# Mutating a nanobody against an NlpC/P60 family protein

The target is a bacterial NlpC/P60 family protein, or possibly one domain of it. The starting binder, a 124-residue nanobody, has no reliably predicted position on it. Structures here are computed, as are the binding outcomes drawn from them; nothing is measured.

Target: MNHIRVRRRQVKNRFHFSFILLLACSACAIMTEPQARNVLRRQIVGLAQNLAGIPYVYGGSDIDGFDCSGLVFYVYDCFGIRLPRSAREQAQIKSAIKLKFAAPGDILVFKLKKIWHSAIYIGKNRFVHAPNAEGWVRFETLNEYWRSHLHTVVAVLPSGR

Starting design: QVQLVESGGGLVQAGGSLRLSCAASRRTSSILNMAWFRQAPGKEREFVAKILWSEGITTYGDSVKGRFTISRDKGKNTVYLQMDSLKPEDTAVYYCAAFDVDDSSGYGGSSEYWGQGTQVTVSS

A model of the two together, with the target as the first chain:
């Protein structure tokens, strides 16, 4: 038995991305705990923002395409945080907070009729998501429409205070 | 507030090549990435290629992998699409897009901007 069968995430782009992620984690080890948490949040937000324009693909969770929860899953997985794959399961993570306490990097989960939809909060009343078919990863304002459908804010990252 | 100007479209025979350019007409510090999309008559807009502005990492649609190459010149705020081995199915209006985190408007902040498009016609 050999272990060169390495994880299926072994697309070369993912290797380079994972390597960058590991270097970022090394940098956190030199900083104070609150500064390391702030760096992690900025890195999560930065990655999510850099994925803008990647097409929506149902069931997708890699840089070739994302669905809504696949984007959230992918971004967090890059930083070693394994989330449930579906938006509904992400809403059930026991770390719900009120919107007024949301910090950049936190997860927004919406309920759109019978559709669960998740996104990454990027601060300043904005979020990144992979919307429905024919779409792509894009930025959105958390306006009255989106706020009225907000089900849960999920805070799995350490407080940055 | 970003203006995108595409150029380089035209008529070409199947098997030929074209190079599209898209120049962004403003500050580059907030552009995250740029992309090409296309829309053929009667079809929905299709993703073609994307490049991360800072890192240069590229992503391609399945229908163009191996034939098209996206690149950028950061000094000129310009993205390019080299299209080789063109097929009649590549006939479309090609749109440049830029994804931007400039929040000078106070809301929305991050924005996407679109060019007016350039026609590419591939004859058999």
């Amino acid at each position: 038995m050999n272990h060169i069968r390495v994880r299926r995430r072994q697309v070369k782009n993912r290797f380079h991305f994972s390597f960058i992620l590991l270097l970022a984690c090394s940098a956190c080890a030199i900083m104070t705990e609150p500064q390391a948490r702030n760096v992690l949040r900025r890195q999560i937000v930065g990655l999510a923002q850099n994925l803008a324009g990647i097409p929506y693909v149902y069931g997708g969770s890699d840089i070739d395409g994302f669905d809504c929860s696949g984007l959230v899953f992918y971004v967090y997985d890059c930083f070693g945080i394994r989330l449930p794959r579906s938006a509904r399961e992400q809403a059930q993570i026991k770390s719900a907070i009120k919107l007024k306490f949301a910090a950049p990097g936190d997860i927004l989960v919406f309920k759109l009729k019978k559709i669960w939809h998740s996104a990454i909060y990027i601060g300043k009343n904005r979020f990144v998501h992979a919307p429905n078919a024919e779409g792509w990863v894009r930025f959105e304002t958390l306006n009255e429409y989106w706020r009225s459908h907000l089900h849960t804010v999920v805070a799995v990252l350490p407080s940055g205070r | 507030q970003v203006q995108l100007v595409e150029s380089g479209g035209g008529l070409v025979q199947a098997g030929g090549s074209l190079r599209l350019s898209c120049a962004a007409s403003r500050r580059t510090s907030s552009i995250l990435n740029m992309a090409w999309f296309r829309q053929a008559p009667g079809k929905e807009r299709e993703f073609v290629a994307k490049i991360l502005w800072s890192e240069g990492i590229t992503t391609y649609g399945d229908s163009v992998k191996g034939r098209f190459t996206i690149s950028r010149d950061k000094g000129k705020n310009t993205v390019y699409l080299q299209m080789d081995s063109l097929k009649p199915e590549d006939t479309a209006v090609y749109y440049c897009a830029a994804f931007d985190v400039d929040d000078s408007s106070g809301y929305g902040g991050s924005s996407e901007y679109w060019g007016q498009g350039t026609q590419v016609t591939v004859s058999s």

Numbering is sequential along each chain rather than following an antibody scheme. Each round tests one mutation on the working design, the best so far.

## Round 1: Y107E

Binder Y107, in CDR3, has no assignable contacts while the pose is uncertain. After Y107E, predicted affinity is higher, and the mutation is kept. E107 only grazes target K124. An acid may suit that lysine's surroundings, but so faint a contact does not explain the gain.

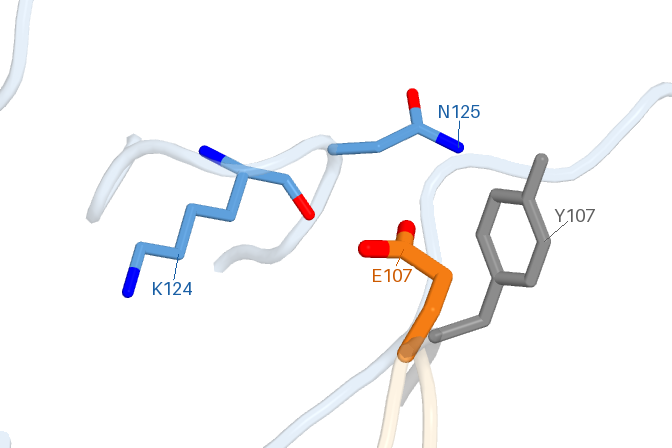
Y107E near target K124 and N125, with the old side chain gray, the new one orange and target residues blue. Here and below, any dashes link polar atoms that lie close in one sampled model; the text follows the consensus of the predictions, so the two can differ.

## Round 2: N33H

Binder N33, in CDR1, hydrogen-bonds to the backbone of target N50 and A52. The N33H variant is predicted to bind far less avidly than the working design and is dropped. No dependable pose remains, perhaps because the ring is too bulky so close to the target backbone.

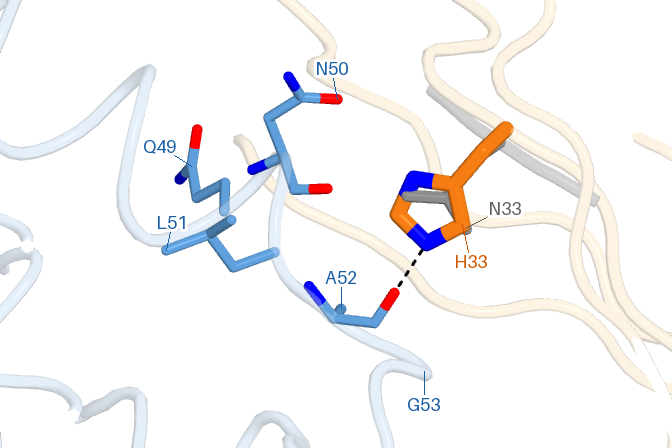
N33H beside target Q49 through G53.

## Round 3: F99T

Binder F99, in CDR3, rests against target A52, G53 and W136. Introducing F99T sharply lowers predicted affinity, so F99 stays. The pose becomes uncertain. Small, polar threonine probably cannot cover the surface that a phenyl ring does.

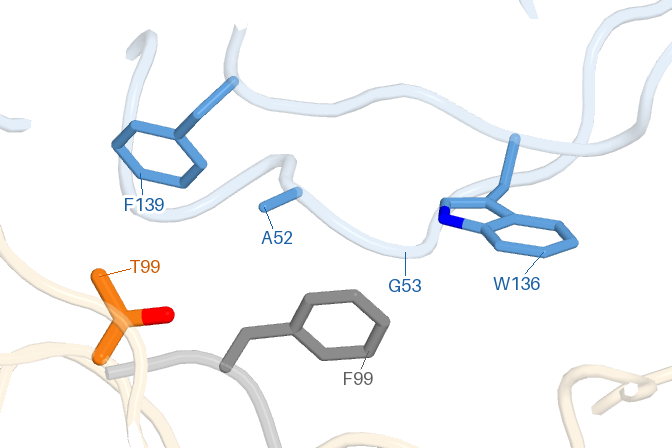
F99T with target A52, G53, W136 and F139.

## Round 4: E112Q

Binder E112, in CDR3, hydrogen-bonds to target W136 and lies against R138, forming a salt bridge. E112Q impairs predicted binding and is set aside. The variant has no clear placement. Glutamine keeps the shape but lacks the charge, suggesting that the salt bridge matters.

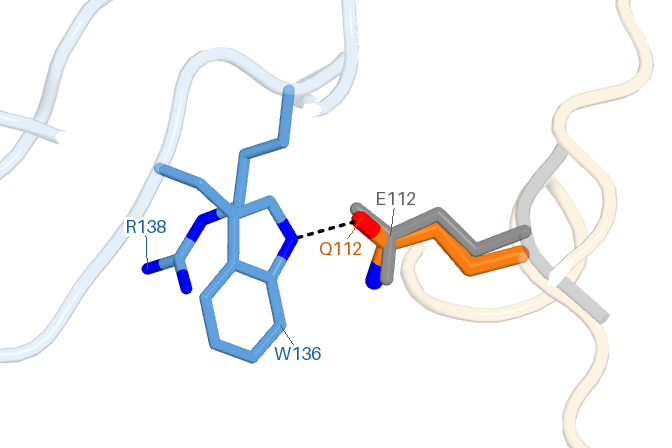
E112Q with target W136 and R138.

## Round 5: F99N

Asparagine replaces the binder ring that meets target A52, G53 and W136. After F99N, predicted affinity is much lower, and the working design stands. The pose is again unresolved; a short amide is likely a poor match for this largely nonpolar patch.

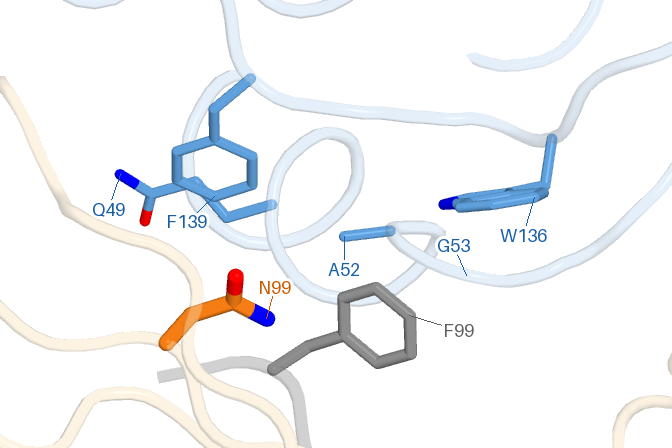
F99N with target Q49, A52, G53, W136 and F139.

## Round 6: F99V

Valine is a smaller, nonpolar substitute for binder F99 against target A52, G53 and W136. The variant is expected to bind far more weakly and is discarded. With no settled pose here either, hydrophobicity alone seems insufficient.

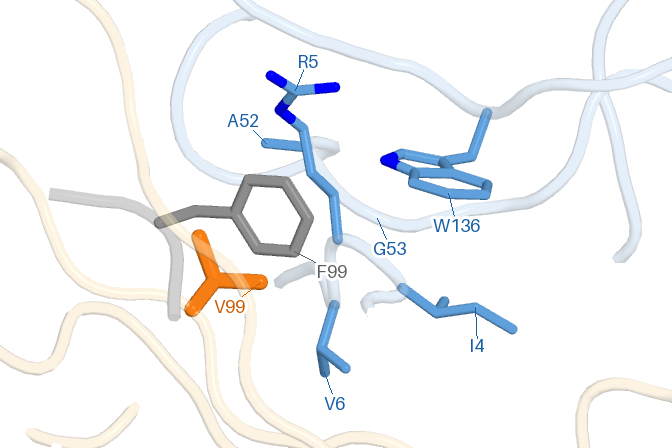
F99V with target residues including A52, G53 and W136.

## Round 7: L32I

Binder L32, in CDR1, touches target Q49. Introducing L32I greatly raises predicted affinity, and it joins Y107E in the working design. I32 reaches target N50 and F139 as well as Q49, and binder V101 now also meets F139. Moving the side-chain branch nearer the backbone may let both loops fit more snugly around that aromatic ring.

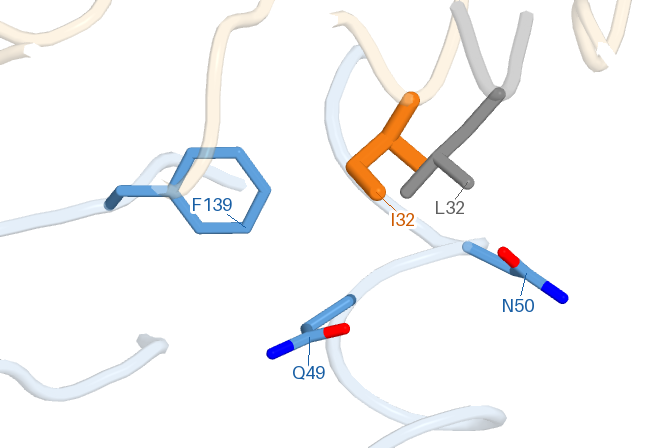
L32I with target Q49, N50 and F139.

## Round 8: F99L

Leucine, larger than valine, now replaces binder F99 over target A52, G53 and W136. F99L severely impairs predicted binding and is not kept. The binder has no reliable position, suggesting that even a sizeable aliphatic group cannot replace the flat ring.

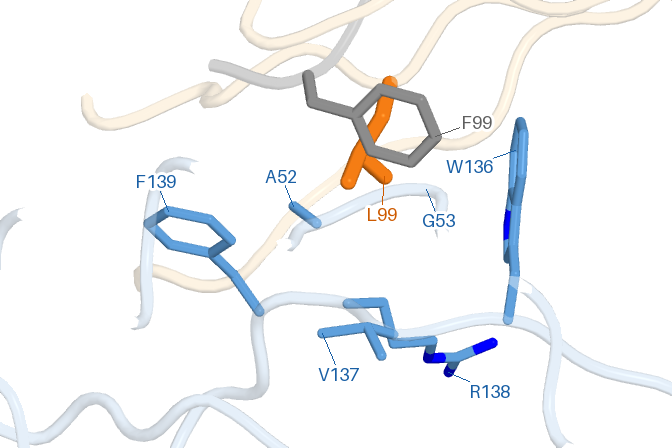
F99L with target A52, G53 and W136 through F139.

## Round 9: L52V

Binder L52, in CDR2, leans on target N50. After L52V, predicted affinity is higher, and the mutation carries forward. V52 keeps that contact. Binder N33 gains packing against target N50 and a hydrogen bond to the Q49 backbone, while binder K50 picks up target L51. The shorter side chain may let its neighbours settle closer.

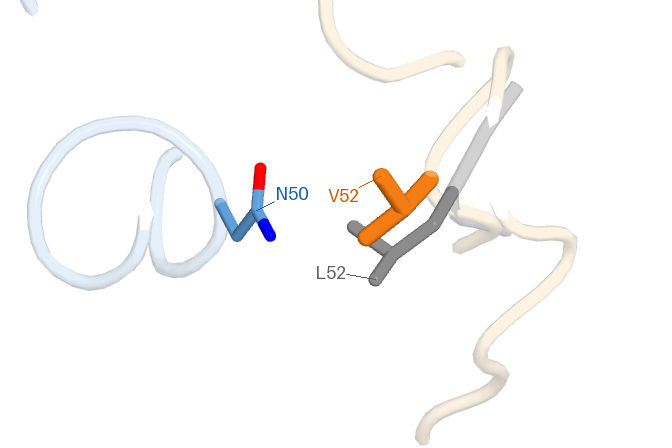
L52V beside target N50.

## Round 10: K50F

Binder K50, in CDR2, hydrogen-bonds to the backbone of target N50 and runs along L51, A52, G53 and I54. The K50F variant is predicted to bind much less avidly, so lysine stays. No trustworthy pose emerges. A rigid ring lacks the hydrogen-bonding tip and probably cannot follow the target surface as a flexible chain does.

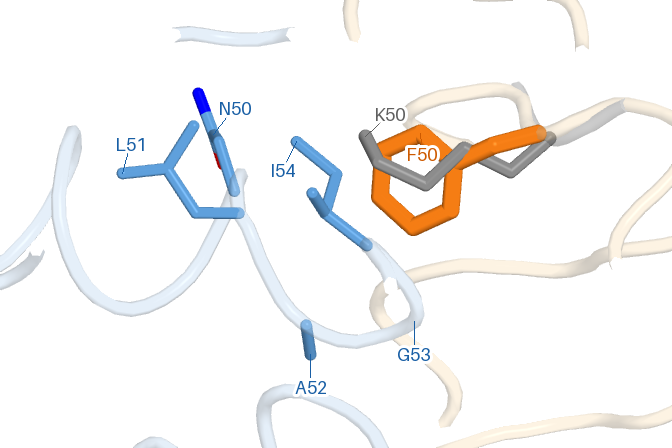
K50F, overlaid on the earlier design's pose, with target N50 through I54.

## Round 11: T59M

Binder T59, in CDR2, just brushes target I63. Introducing T59M lowers predicted affinity substantially, and it is dropped. M59 reaches target I54, but binder I32 loses target F139. The longer side chain may shift the binder, trading a valuable contact for a lesser one.

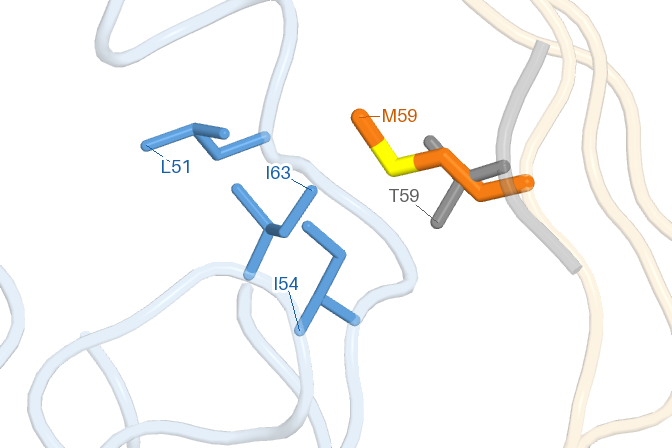
T59M with target L51, I54 and I63.

## Round 12: E112M

Binder E112 still has its hydrogen bond to target W136 and salt bridge to R138. E112M heavily impairs predicted binding and is set aside. The pose is indeterminate. Methionine offers length but no carboxylate, so it presumably satisfies neither partner.

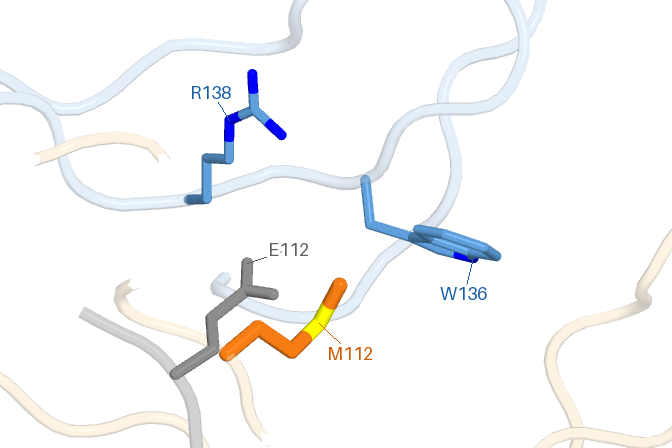
E112M with target W136 and R138.

## Round 13: N33V

Binder N33 now hydrogen-bonds to the backbone of target Q49, N50 and A52, and lies against N50. After N33V, predicted affinity is higher, and the working design takes the mutation. V33 gives up those side-chain hydrogen bonds but nestles against target N50 and A52, while the backbone of binder D100 gains a hydrogen bond to target R126. Alongside N33H, this suggests that a compact fit matters more here than polarity.

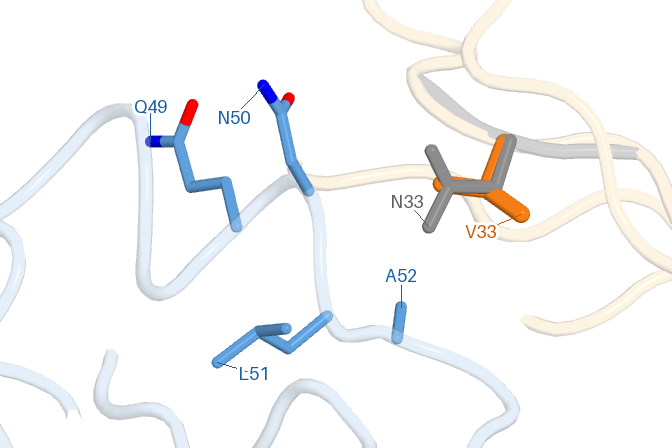
N33V with target Q49 through A52.

## Round 14: E112A

Alanine trims away the binder acid that engages target W136 and R138. The E112A variant is expected to bind far more weakly and is discarded. Its placement is uncertain, as with glutamine and methionine, pointing again to a need for negative charge.

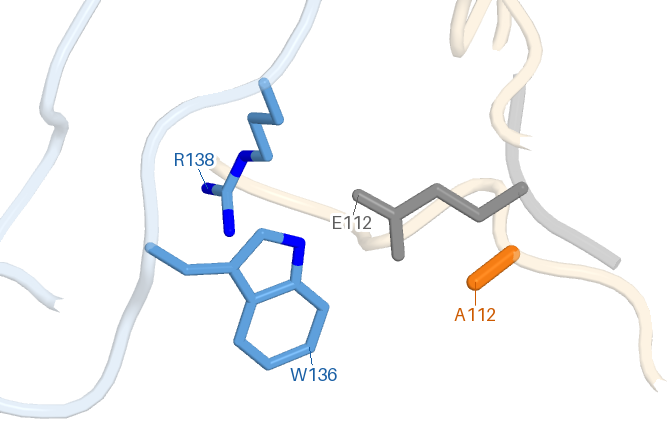
E112A with target W136 and R138.

## Round 15: S110T

Binder S110, in CDR3, hydrogen-bonds to target R138. Introducing S110T leaves predicted affinity about the same, so serine stays. T110 rests against R138 instead, suggesting that the hydrogen bond is dispensable.

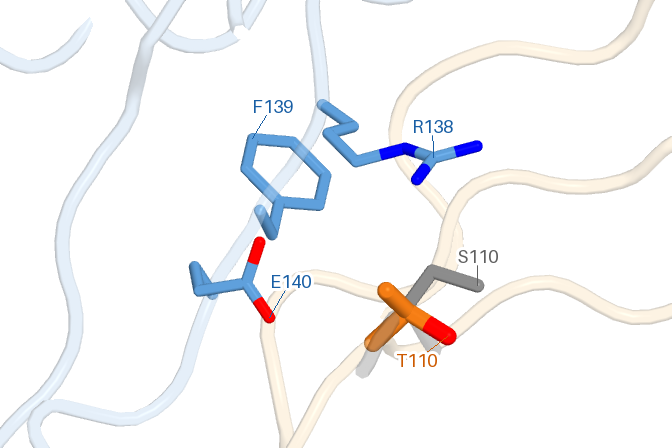
S110T with target R138, F139 and E140.

## Round 16: S110N

An amide replaces the hydroxyl linking binder S110 to target R138. S110N hardly moves predicted binding and is not adopted. N110 makes no persistent target contact. Binder F99 also loses target F139, and binder D100 and D103 lose hydrogen bonds to target R126 and T141, respectively. The contacts do not explain why this costs so little.

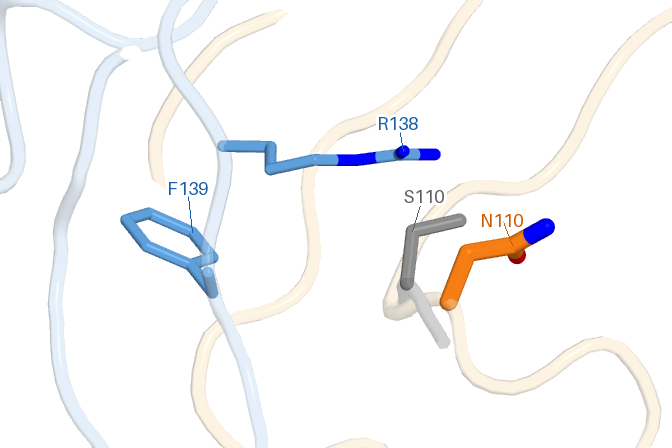
S110N with target R138 and F139.

## Round 17: F99H

Histidine offers another ring in place of binder F99, which now touches target A52, G53, W136 and F139. After F99H, predicted affinity is far lower, and F99 stays. The pose is unresolved. A smaller, polar ring apparently cannot supply the same broad nonpolar face.

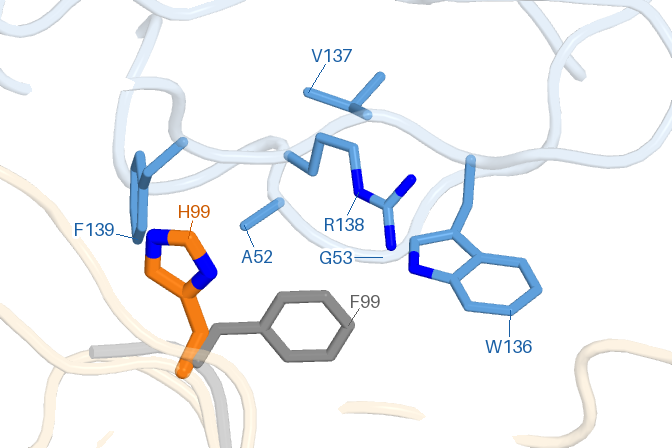
F99H, overlaid on the earlier design's pose, with target A52, G53 and W136 through F139.

## The final design

The best design comes from round 13 and carries L32I, N33V, L52V and Y107E. It is predicted to bind far better than the start, with a confidently modelled interface.

Final design: QVQLVESGGGLVQAGGSLRLSCAASRRTSSIIVMAWFRQAPGKEREFVAKIVWSEGITTYGDSVKGRFTISRDKGKNTVYLQMDSLKPEDTAVYYCAAFDVDDSSGEGGSSEYWGQGTQVTVSS

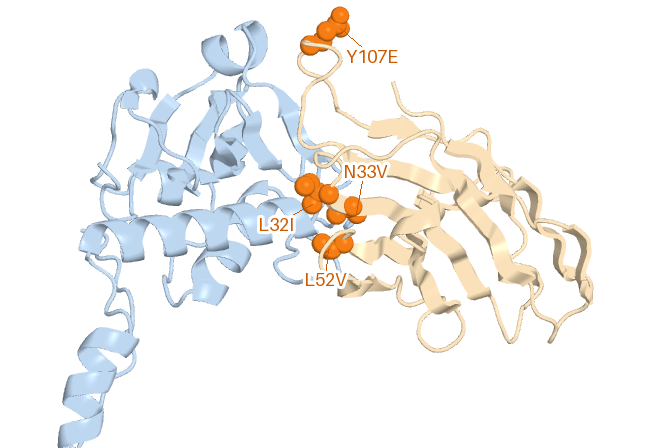
The final complex, with the target pale blue, the binder pale orange and side chains that differ from the start as orange spheres.

## What this target wants

The predictions favor a binder that covers two neighbouring target stretches: Q49 to P55, where a helix runs into a loop, and W136 to T141, where a loop enters a strand. Binder F99 spans both, and none of its tested substitutes supplies what a large, nonpolar aromatic ring appears to. Binder 112 favors glutamate, facing target W136 and R138. Binder 50 favors lysine over phenylalanine along the target loop.

Around target Q49, N50, A52 and F139, the predictions favor compact, beta-branched hydrophobic residues: binder I32, V33 and V52. Glutamate beats tyrosine at binder 107 for unclear reasons, and 110 tolerates serine, threonine or asparagine.

Other modelled contacts remain untested. Binder framework residues F37, F47 and W114 together cover target G53, P55 and W136, while binder D100, V101, D103 and S111 engage target R126. Binder E44 and D62 sit near like charges, target E134 and D64.

The predictions argue against shrinking F99 or making it polar, neutralizing E112, placing histidine at 33 or phenylalanine at 50, and extending 59 to methionine.